# Reading an interface: a minibinder against a TonB C-terminal domain

The surface our binder covers combines a set of β-strands with neighbouring helices, and offers hydrophobic side chains, exposed backbone and several positive charges. It belongs to a TonB C-terminal domain-containing protein from Tenacibaculum. All structures and binding effects here are computed, not measured.

Target: MKKTLLIVFALVSVLSYGQENGKNTNEPELREINLNETEKIKDVPFAIIEDVPVFPGCESESNSRDKKMCMNRMMRKHIITHFDVDLVNCLETEMVYNREKDIDEEKCKPVLSRGKKVIYIQFKIDQYGEVVDITVRAPHPRLEDEGRRIAELLPKMIPGKLKGKPVKVGYTLPITFRVR

Starting binder: EEEEEEDDDDLIFSEIEFEMFQMLQEAEFVLSPKGSKIFQSIFFYLFEKVEDTEESYEELFEEMEKLLEKLKKENQ

Backbone model:
């Protein structure tokens, strides 16, 4: 962990100076973020909304914290049920001559380095409880497609609310796996 | 909690992981577009590097919370 902390300090310095061509955003960085209906108030993040979206099967949880925990558990189950782990082992193929059979065979071609990998699935749960605005970051296009497929299989939920009014809520779903 | 099959051993699950990832949406909400991109880039980089242990994820979570607070103060 000590090396991770040193990397954090170094990255903060580098990203602050090197990543942006124009200095900064050149605007006041913070807008009115928790306001009325100004159209500038967009998606409320799952982490801070008090009346969270409710995943089917979590309705009986007694408070928002338990509903959040239930949501995370249900998301984990959803991944286990739907993620095609065999895909990781065969993202691309190549033809390899098999001397014993005197034929060309299709074989899986390793394309990811060893180690921990993450598929980052970001989406919104809209005011109707539907999953919308899916974006996916993954180390391979086929894993991006798989992440999108998994998000598209999510059920309709009870929408989150702000002051009793349904609002769009953002959620990030990680799929973390290891390449051996 | 789930029972891991041999193929399922390639999937990594942590309760702190799911909670921590919600910070990405929080950053979008409270930071400028530029600040949010900085936060996300650091988050993605560090998460992929840390050891897959509860202690490492807790430590990373705390450091990312500190970073978010720092960016909020500087970008407001």
């Amino acid at each position: 962990m000590k090396k991770t902390l040193l990397i954090v300090f170094a990255l903060v310095s580098v990203l602050s100076y090197g990543q942006e061509n124009g200095k900064n955003t050149n605007e006041p960085e913070l807008r009115e973020i928790n306001l009325n209906e100004t159209e500038k108030i967009k998606d409320v993040p799952f982490a801070i909304i008090e009346d969270v979206p409710v995943f089917p099967g979590c309705e009986s949880e007694s408070n928002s914290r338990d509903k959040k925990m239930c949501m995370n558990r249900m998301m984990r189950k959803h991944i286990i049920t739907h993620f095609d782990v065999d895909l990781v082992n065969c993202l691309e193929t190549e033809m390899v001559y098999n001397r014993e059979k005197d034929i060309d065979e299709e074989k899986c071609k390793p394309v990811l380095s060893r180690g921990k990998k993450v598929i980052y699935i970001q989406f919104k749960i809209d005011q109707y409880g539907e999953v919308v605005d899916i974006t996916v970051r993954a180390p391979h296009p086929r894993l991006e497609d798989e992440g999108r497929r998994i998000a598209e299989l999510l059920p309709k939920m009870i929408p989150g609310k702000l002051k009793g009014k349904p609002v769009k809520v953002g959620y990030t779903l990680p799929i973390t796996f290891r390449v051996r | 909690e789930e029972e891991e099959e041999e193929d399922d051993d390639d999937l990594i699950f942590s309760e702190i992981e799911f909670e921590m990832f919600q910070m990405l949406q929080e950053a979008e909400f409270v930071l400028s577009p530029k600040g949010s991109k900085i936060f996300q880039s650091i988050f993605f980089y560090l998460f992929e590097k840390v050891e897959d242990t509860e202690e490492s994820y807790e430590e990373l979570f705390e450091e990312m919370e500190k970073l978010l607070e720092k960016l909020k103060k500087e970008n407001q």

The binder has 76 residues in three helices and their loops. Its N-terminal loop runs along target T176 to R178, its first helix spans the strands and helices, and its second lies near target K116, Y120 and R137. Each candidate carries a few replacements and is compared with the parent, the best design so far.

## 1. L11A and E48Q

Binder L11, in the N-terminal loop, rests against target F83 and V85. E48, in the second helix, hydrogen-bonds to target Y120 and forms a salt bridge with R137.

With L11A and E48Q, the binder's predicted hold loosens greatly. No reliable pose emerges. Alanine gives up hydrophobic bulk and glutamine gives up charge, so either could be responsible.

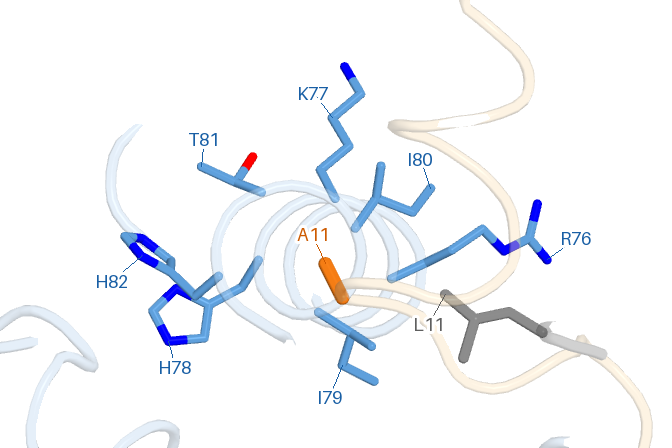
L11A laid onto the parent's pose near target R76 to H82, with the old side chain gray, the new one orange and target residues blue. In every panel, a dashed line is a polar contact in that particular model; the text goes by what most predictions agree on, which may be fewer bonds.

## 2. L11A and K34N

The same truncation of the leucine facing target F83 and V85 now accompanies a replacement at binder K34, a second-helix residue without a lasting target contact.

The complex is predicted to be far looser than the parent's, and again its pose is uncertain. Since both candidates share L11A, lost hydrophobic packing is the likeliest cause.

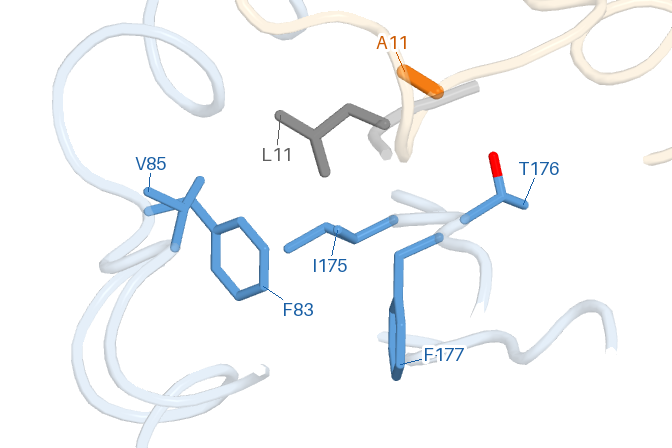
L11A with target F83, V85, I175, T176 and F177.

## 3. E26V and F44W

Binder E26, in the first helix, touches target I48. F44, in the second, lies against target Y120 and R137.

Per the model, the pair probably lowers affinity. V26 meets target P45 and W44 adds V118, but the binder shifts and its I12 loses a backbone hydrogen bond to target T176. The larger ring may improve local packing at the loop's expense.

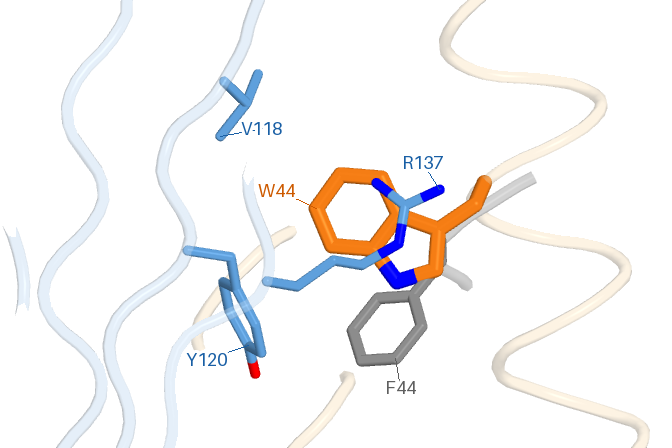
F44W with target V118, Y120 and R137.

## 4. Q25R and F29Y

Both positions lie in the binder's first helix. Q25 sits against target P45, G170 and Y171, hydrogen-bonding to T172 and the Y171 backbone. F29 covers target I33, D43, P45 and I48.

In predicted binding, the parent has a large advantage. The candidate cannot be placed reliably. Arginine may be too long for this spot, though tyrosine's added hydroxyl could also interfere.

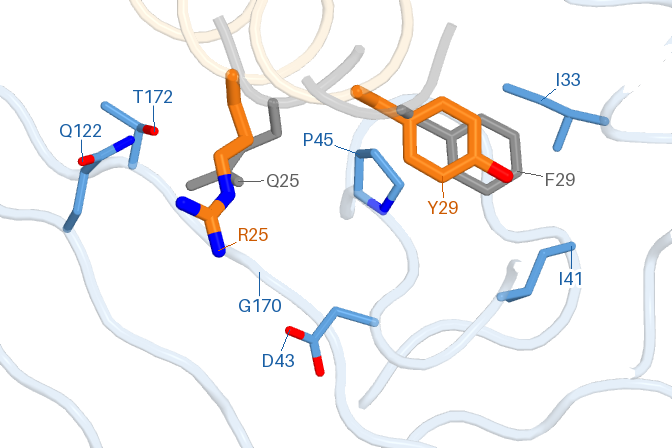
Q25R and F29Y with target I33, D43, P45, G170 and T172.

## 5. L11W, S14H and F47L

Binder L11 contacts target F83 and V85, while nearby S14 has no regular partner. F47, in the second helix, lies on target K116, V118 and T176.

The computed comparison puts this candidate level with the parent. In a shifted pose, W11 also reaches target V88, I175 and F177. L47 keeps a backbone hydrogen bond to K116 but loses the ring's packing. Gain and loss may cancel, and there appears to be room for a large hydrophobe at position 11.

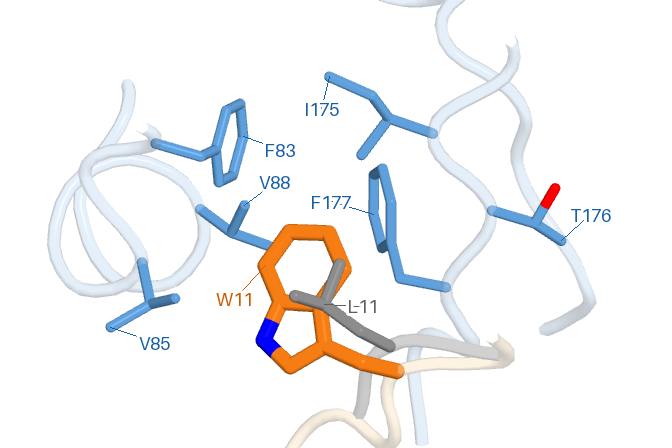
L11W with target F83, V85, V88, I175 and F177.

## 6. S32N and E59L

Binder S32 sits in a loop without a stable contact, and E59, in the third helix, only grazes target L5.

With these replacements, the predicted hold is essentially unchanged. N32 finds no partner, while L59 rests on target M1 and L5. Packing against this tip of the target seems to add little.

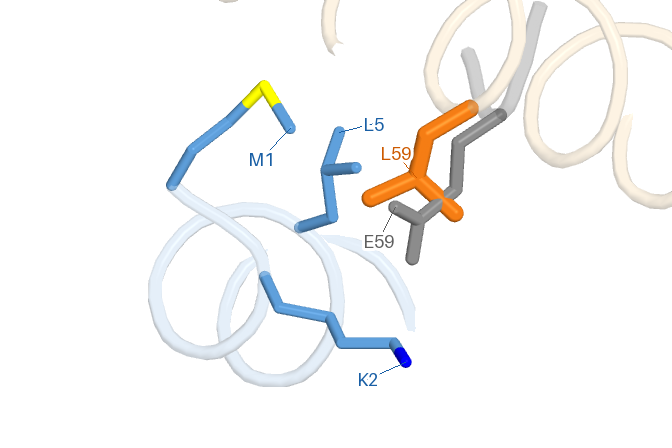
E59L with target M1, K2 and L5.

## 7. F18M, Q22Y and E59V

In the binder's first helix, F18 nestles among target N72, M75, R76, I79, L173 and P174. Q22 touches target F46, A47 and Y171 and hydrogen-bonds to the T172 backbone. E59 brushes target L5.

The modelled complex is likely looser than the parent's, and its pose shifts. M18 retains only P174, Y22 trades the T172 bond for one to N72, and V59 touches L5. Losing the ring that bridges target helix and strand is a plausible cause, but it is not isolated.

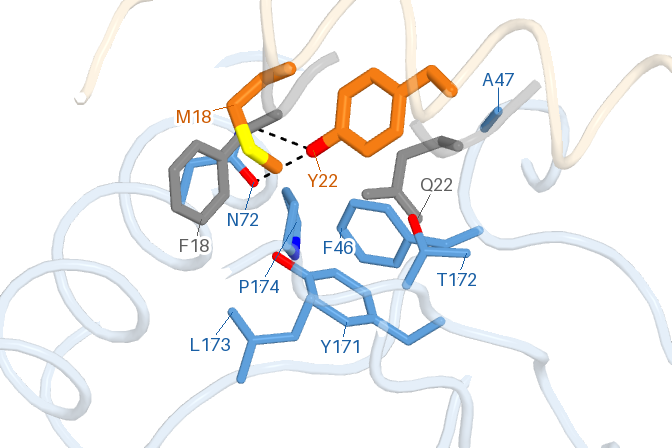
F18M and Q22Y with target F46, A47, N72 and Y171 to P174.

## 8. L24E and E26Y

In the same helix, binder L24 lightly touches target Y120, Q122 and T172, and E26 contacts target I48.

Per the model, the pair probably lowers affinity sharply, leaving no dependable pose. A partly buried charge at 24 or a crowded ring at 26 could explain this.

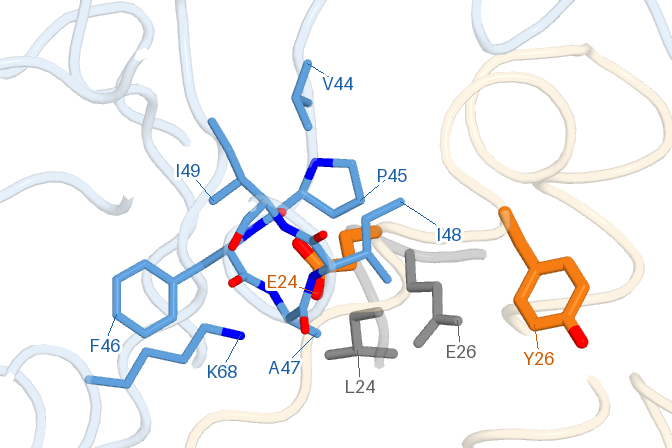
L24E and E26Y laid onto the parent's pose near target V44 to I49 and K68.

## 9. E2K and Q25R

Binder E2, near the N-terminus, has no settled contact. Q25 fits against target P45, G170 and Y171 and hydrogen-bonds to Y171 and T172.

Predicted binding strongly favors the parent, and the candidate's placement is uncertain. This repeats the earlier result with Q25R, pointing to arginine, perhaps through crowding or repulsion from target K124.

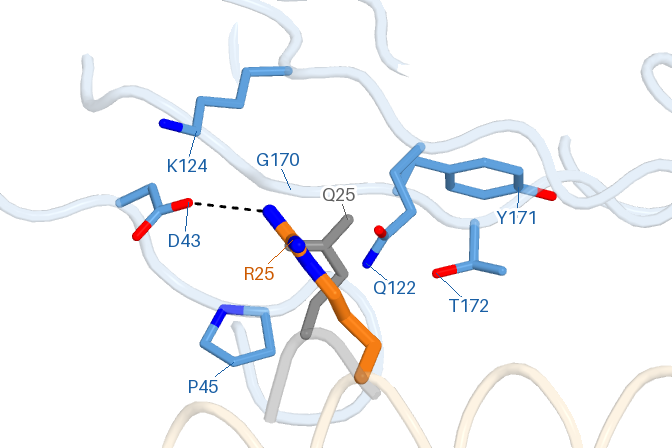
Q25R with target D43, P45, K124 and G170 to T172.

## 10. D10S, F13W and E63V

In the binder's N-terminal loop, D10 pairs backbone to backbone with target R178, and F13 covers target R76, I79 and I80. E63, in the third helix, has no steady partner.

The calculation places this candidate below the parent. S10 preserves the pairing and V63 skims target L5, but W13 keeps only R76. As the pose shifts, binder F18 loses target M75 and I79. Tryptophan may fit this helical surface poorly.

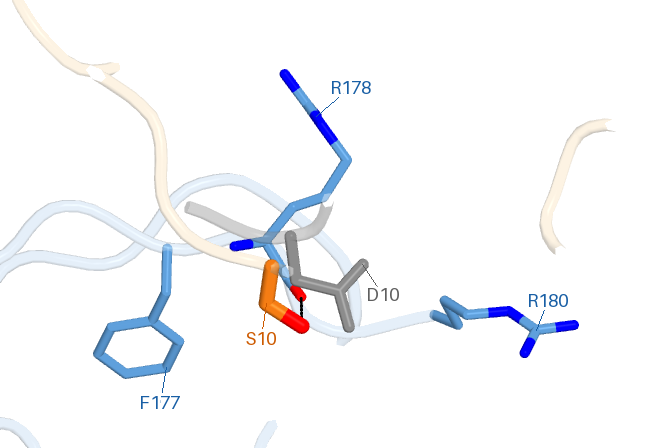
D10S with target F177, R178 and R180.

## 11. Q25P and F29E

Binder Q25 hydrogen-bonds to target T172 and the Y171 backbone, packing beside P45 and G170. F29 lies across target I33, D43, P45 and I48.

With Q25P and F29E, the predicted hold tightens, and this candidate becomes the parent.

P25 sits on G170 and Y171 without those hydrogen bonds, so a compact fit may matter more here. E29 touches P45 and the like-charged D43, hardly an obvious benefit. Binder L46, L67 and K70 also gain contacts at target T4 and V12. The contacts do not clearly explain the improvement.

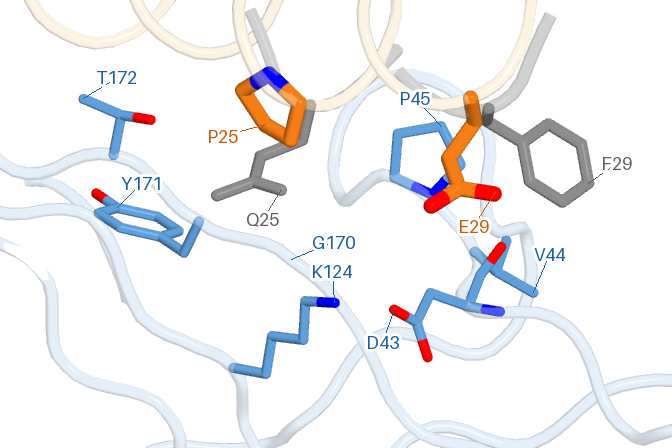
Q25P and F29E with target D43, P45, K124 and G170 to T172.

## 12. D9N and M23L

Neither binder D9, in the loop, nor M23, in the first helix, contacts the target consistently.

The predicted complex is likely no different from the parent's. N9 just brushes target R180 and L23 remains unengaged, as we might expect of peripheral positions.

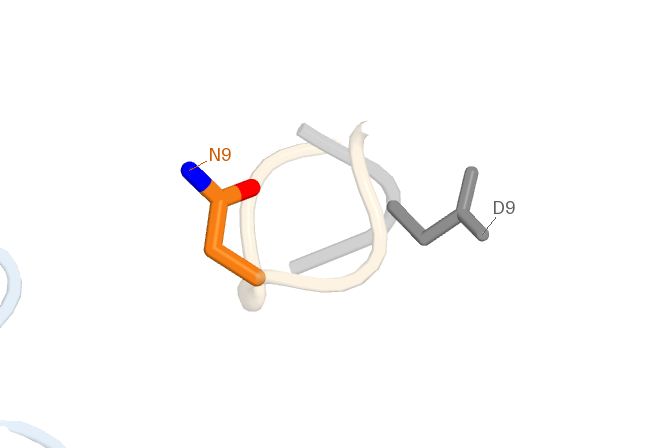
D9N with the parent laid onto the new pose and no target residue close enough to draw.

## 13. F13Y and F18R

Binder F13 covers target R76, I79 and I80, while F18 contacts target N72, M75, R76, L173 and P174.

Per the model, these replacements probably reduce affinity greatly. Y13 loses I80. R18 hydrogen-bonds to Y171 but otherwise retains only N72, and the shifted pose separates binder P25 from target G170 and Y171. A positive charge probably suits this largely hydrophobic site beside R76 poorly.

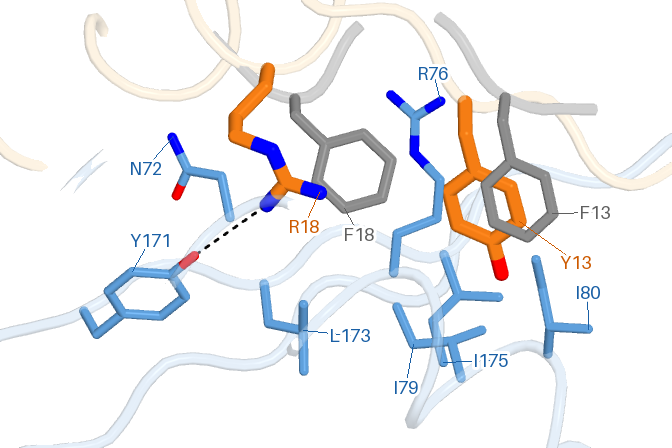
F13Y and F18R with target N72, R76, I79, I80, Y171 and L173.

## 14. D10G, K34E and E74L

Binder D10 makes its backbone bond with target R178, K34 has no fixed partner, and E74, in the third helix, hydrogen-bonds to target S16.

The advantage in predicted binding goes to the parent. G10 keeps the backbone bond, E34 stays unengaged and L74 loses S16. That loss, or a more flexible loop, may contribute.

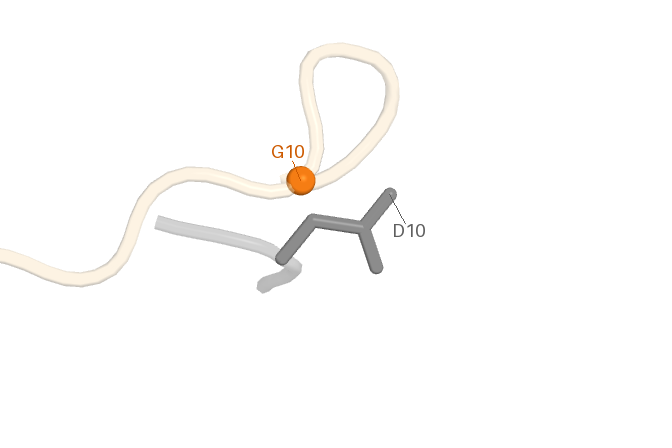
D10G with no target residue close enough to draw.

## 15. D10G, E26V and E59K

In the parent, binder D10 pairs with the backbone of target R178, E26 touches target P45 and E59 touches target M1.

The computed result is equivalent to the parent's. G10 and V26 keep those contacts, while K59 moves to L5. Glycine is thus tolerated here, suggesting that the previous decline involves K34E or E74L.

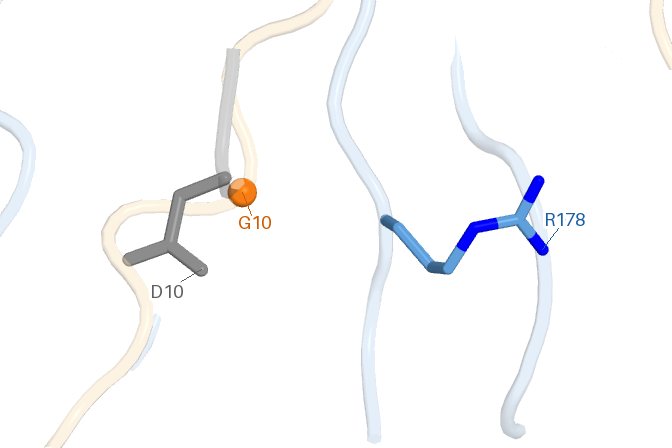
D10G with target R178.

## 16. G35N, S41E and E48D

All three lie in the binder's second helix. G35 and S41 make no sustained contact, and E48 hydrogen-bonds to target Y120.

With these replacements, the predicted hold tightens, giving us a new parent.

D48 keeps the Y120 bond and restores the starting design's salt bridge with R137. Binder F43 gains packing on Y120, although D52 and Y57 lose polar links to target K116. The shorter acid may position its charge better, but N35 and E41, still without contacts, could help indirectly.

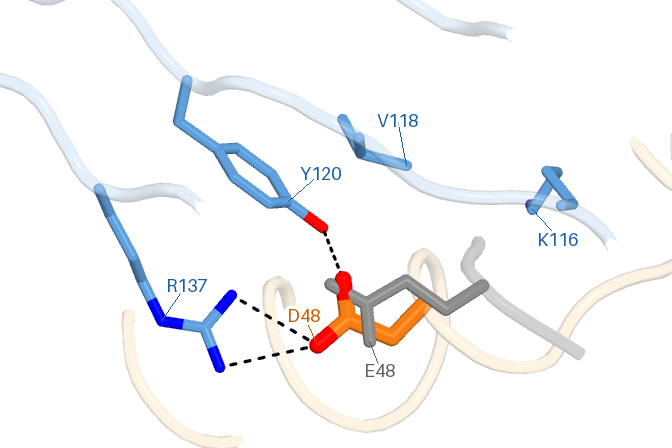
E48D with target K116, V118, Y120 and R137.

## 17. D9N, E26V and E59K

Binder D9 now grazes target R180, E26 rests on target P45, and E59 has no consistent contact.

The modelled complex is likely no different in strength from the parent's. The pose shifts, N9 hydrogen-bonds to target N89, V26 adds I48 and K59 stays free. These extra contacts apparently contribute little, and the parent stands.

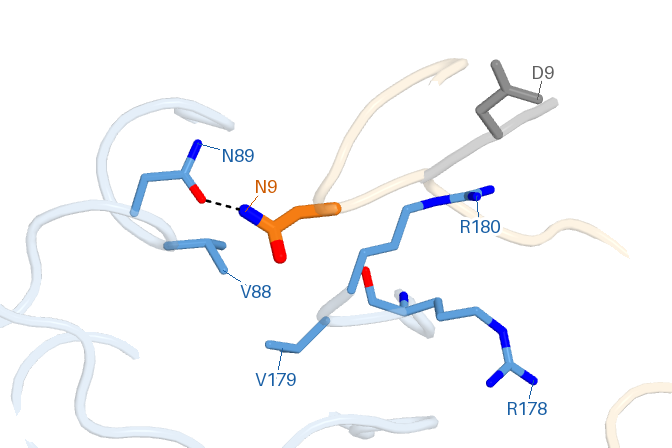
D9N with the parent laid onto the new pose, near target V88, N89 and R178 to R180.

## What this target wants

The best design is candidate 16, carrying Q25P, F29E, G35N, S41E and E48D. It has a confidently modelled interface and is predicted to bind far better than the start.

Final binder: EEEEEEDDDDLIFSEIEFEMFQMLPEAEEVLSPKNSKIFQEIFFYLFDKVEDTEESYEELFEEMEKLLEKLKKENQ

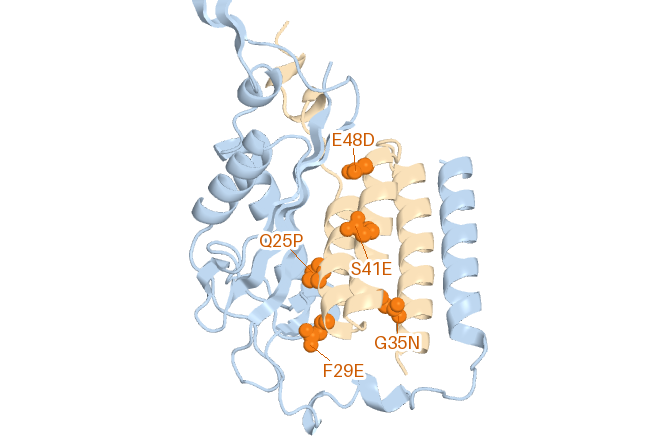
The final complex, with the target pale blue, the binder pale orange and side chains that differ from the start as orange spheres.

The predictions favor a substantial hydrophobe at binder position 11, against target F83 and V85, and phenylalanines at 13 and 18, against the helix bearing R76. The loop's backbone bonds to target T176 and R178 appear worth preserving. Binder F21, never varied, and F44 cover the strand surface around target Y120.

They also favor compact proline at binder position 25, together with glutamate at 29, and an acid at 48 facing target Y120 and R137, with aspartate in the best combination. Binder positions 9, 23, 32 and 59 appear tolerant, as does valine at 26.

The clearest replacements to avoid are L11A and Q25R. F18R, F18M, F13W, F13Y, F44W, L24E and E26Y also deserve caution, though each was tested only alongside other changes.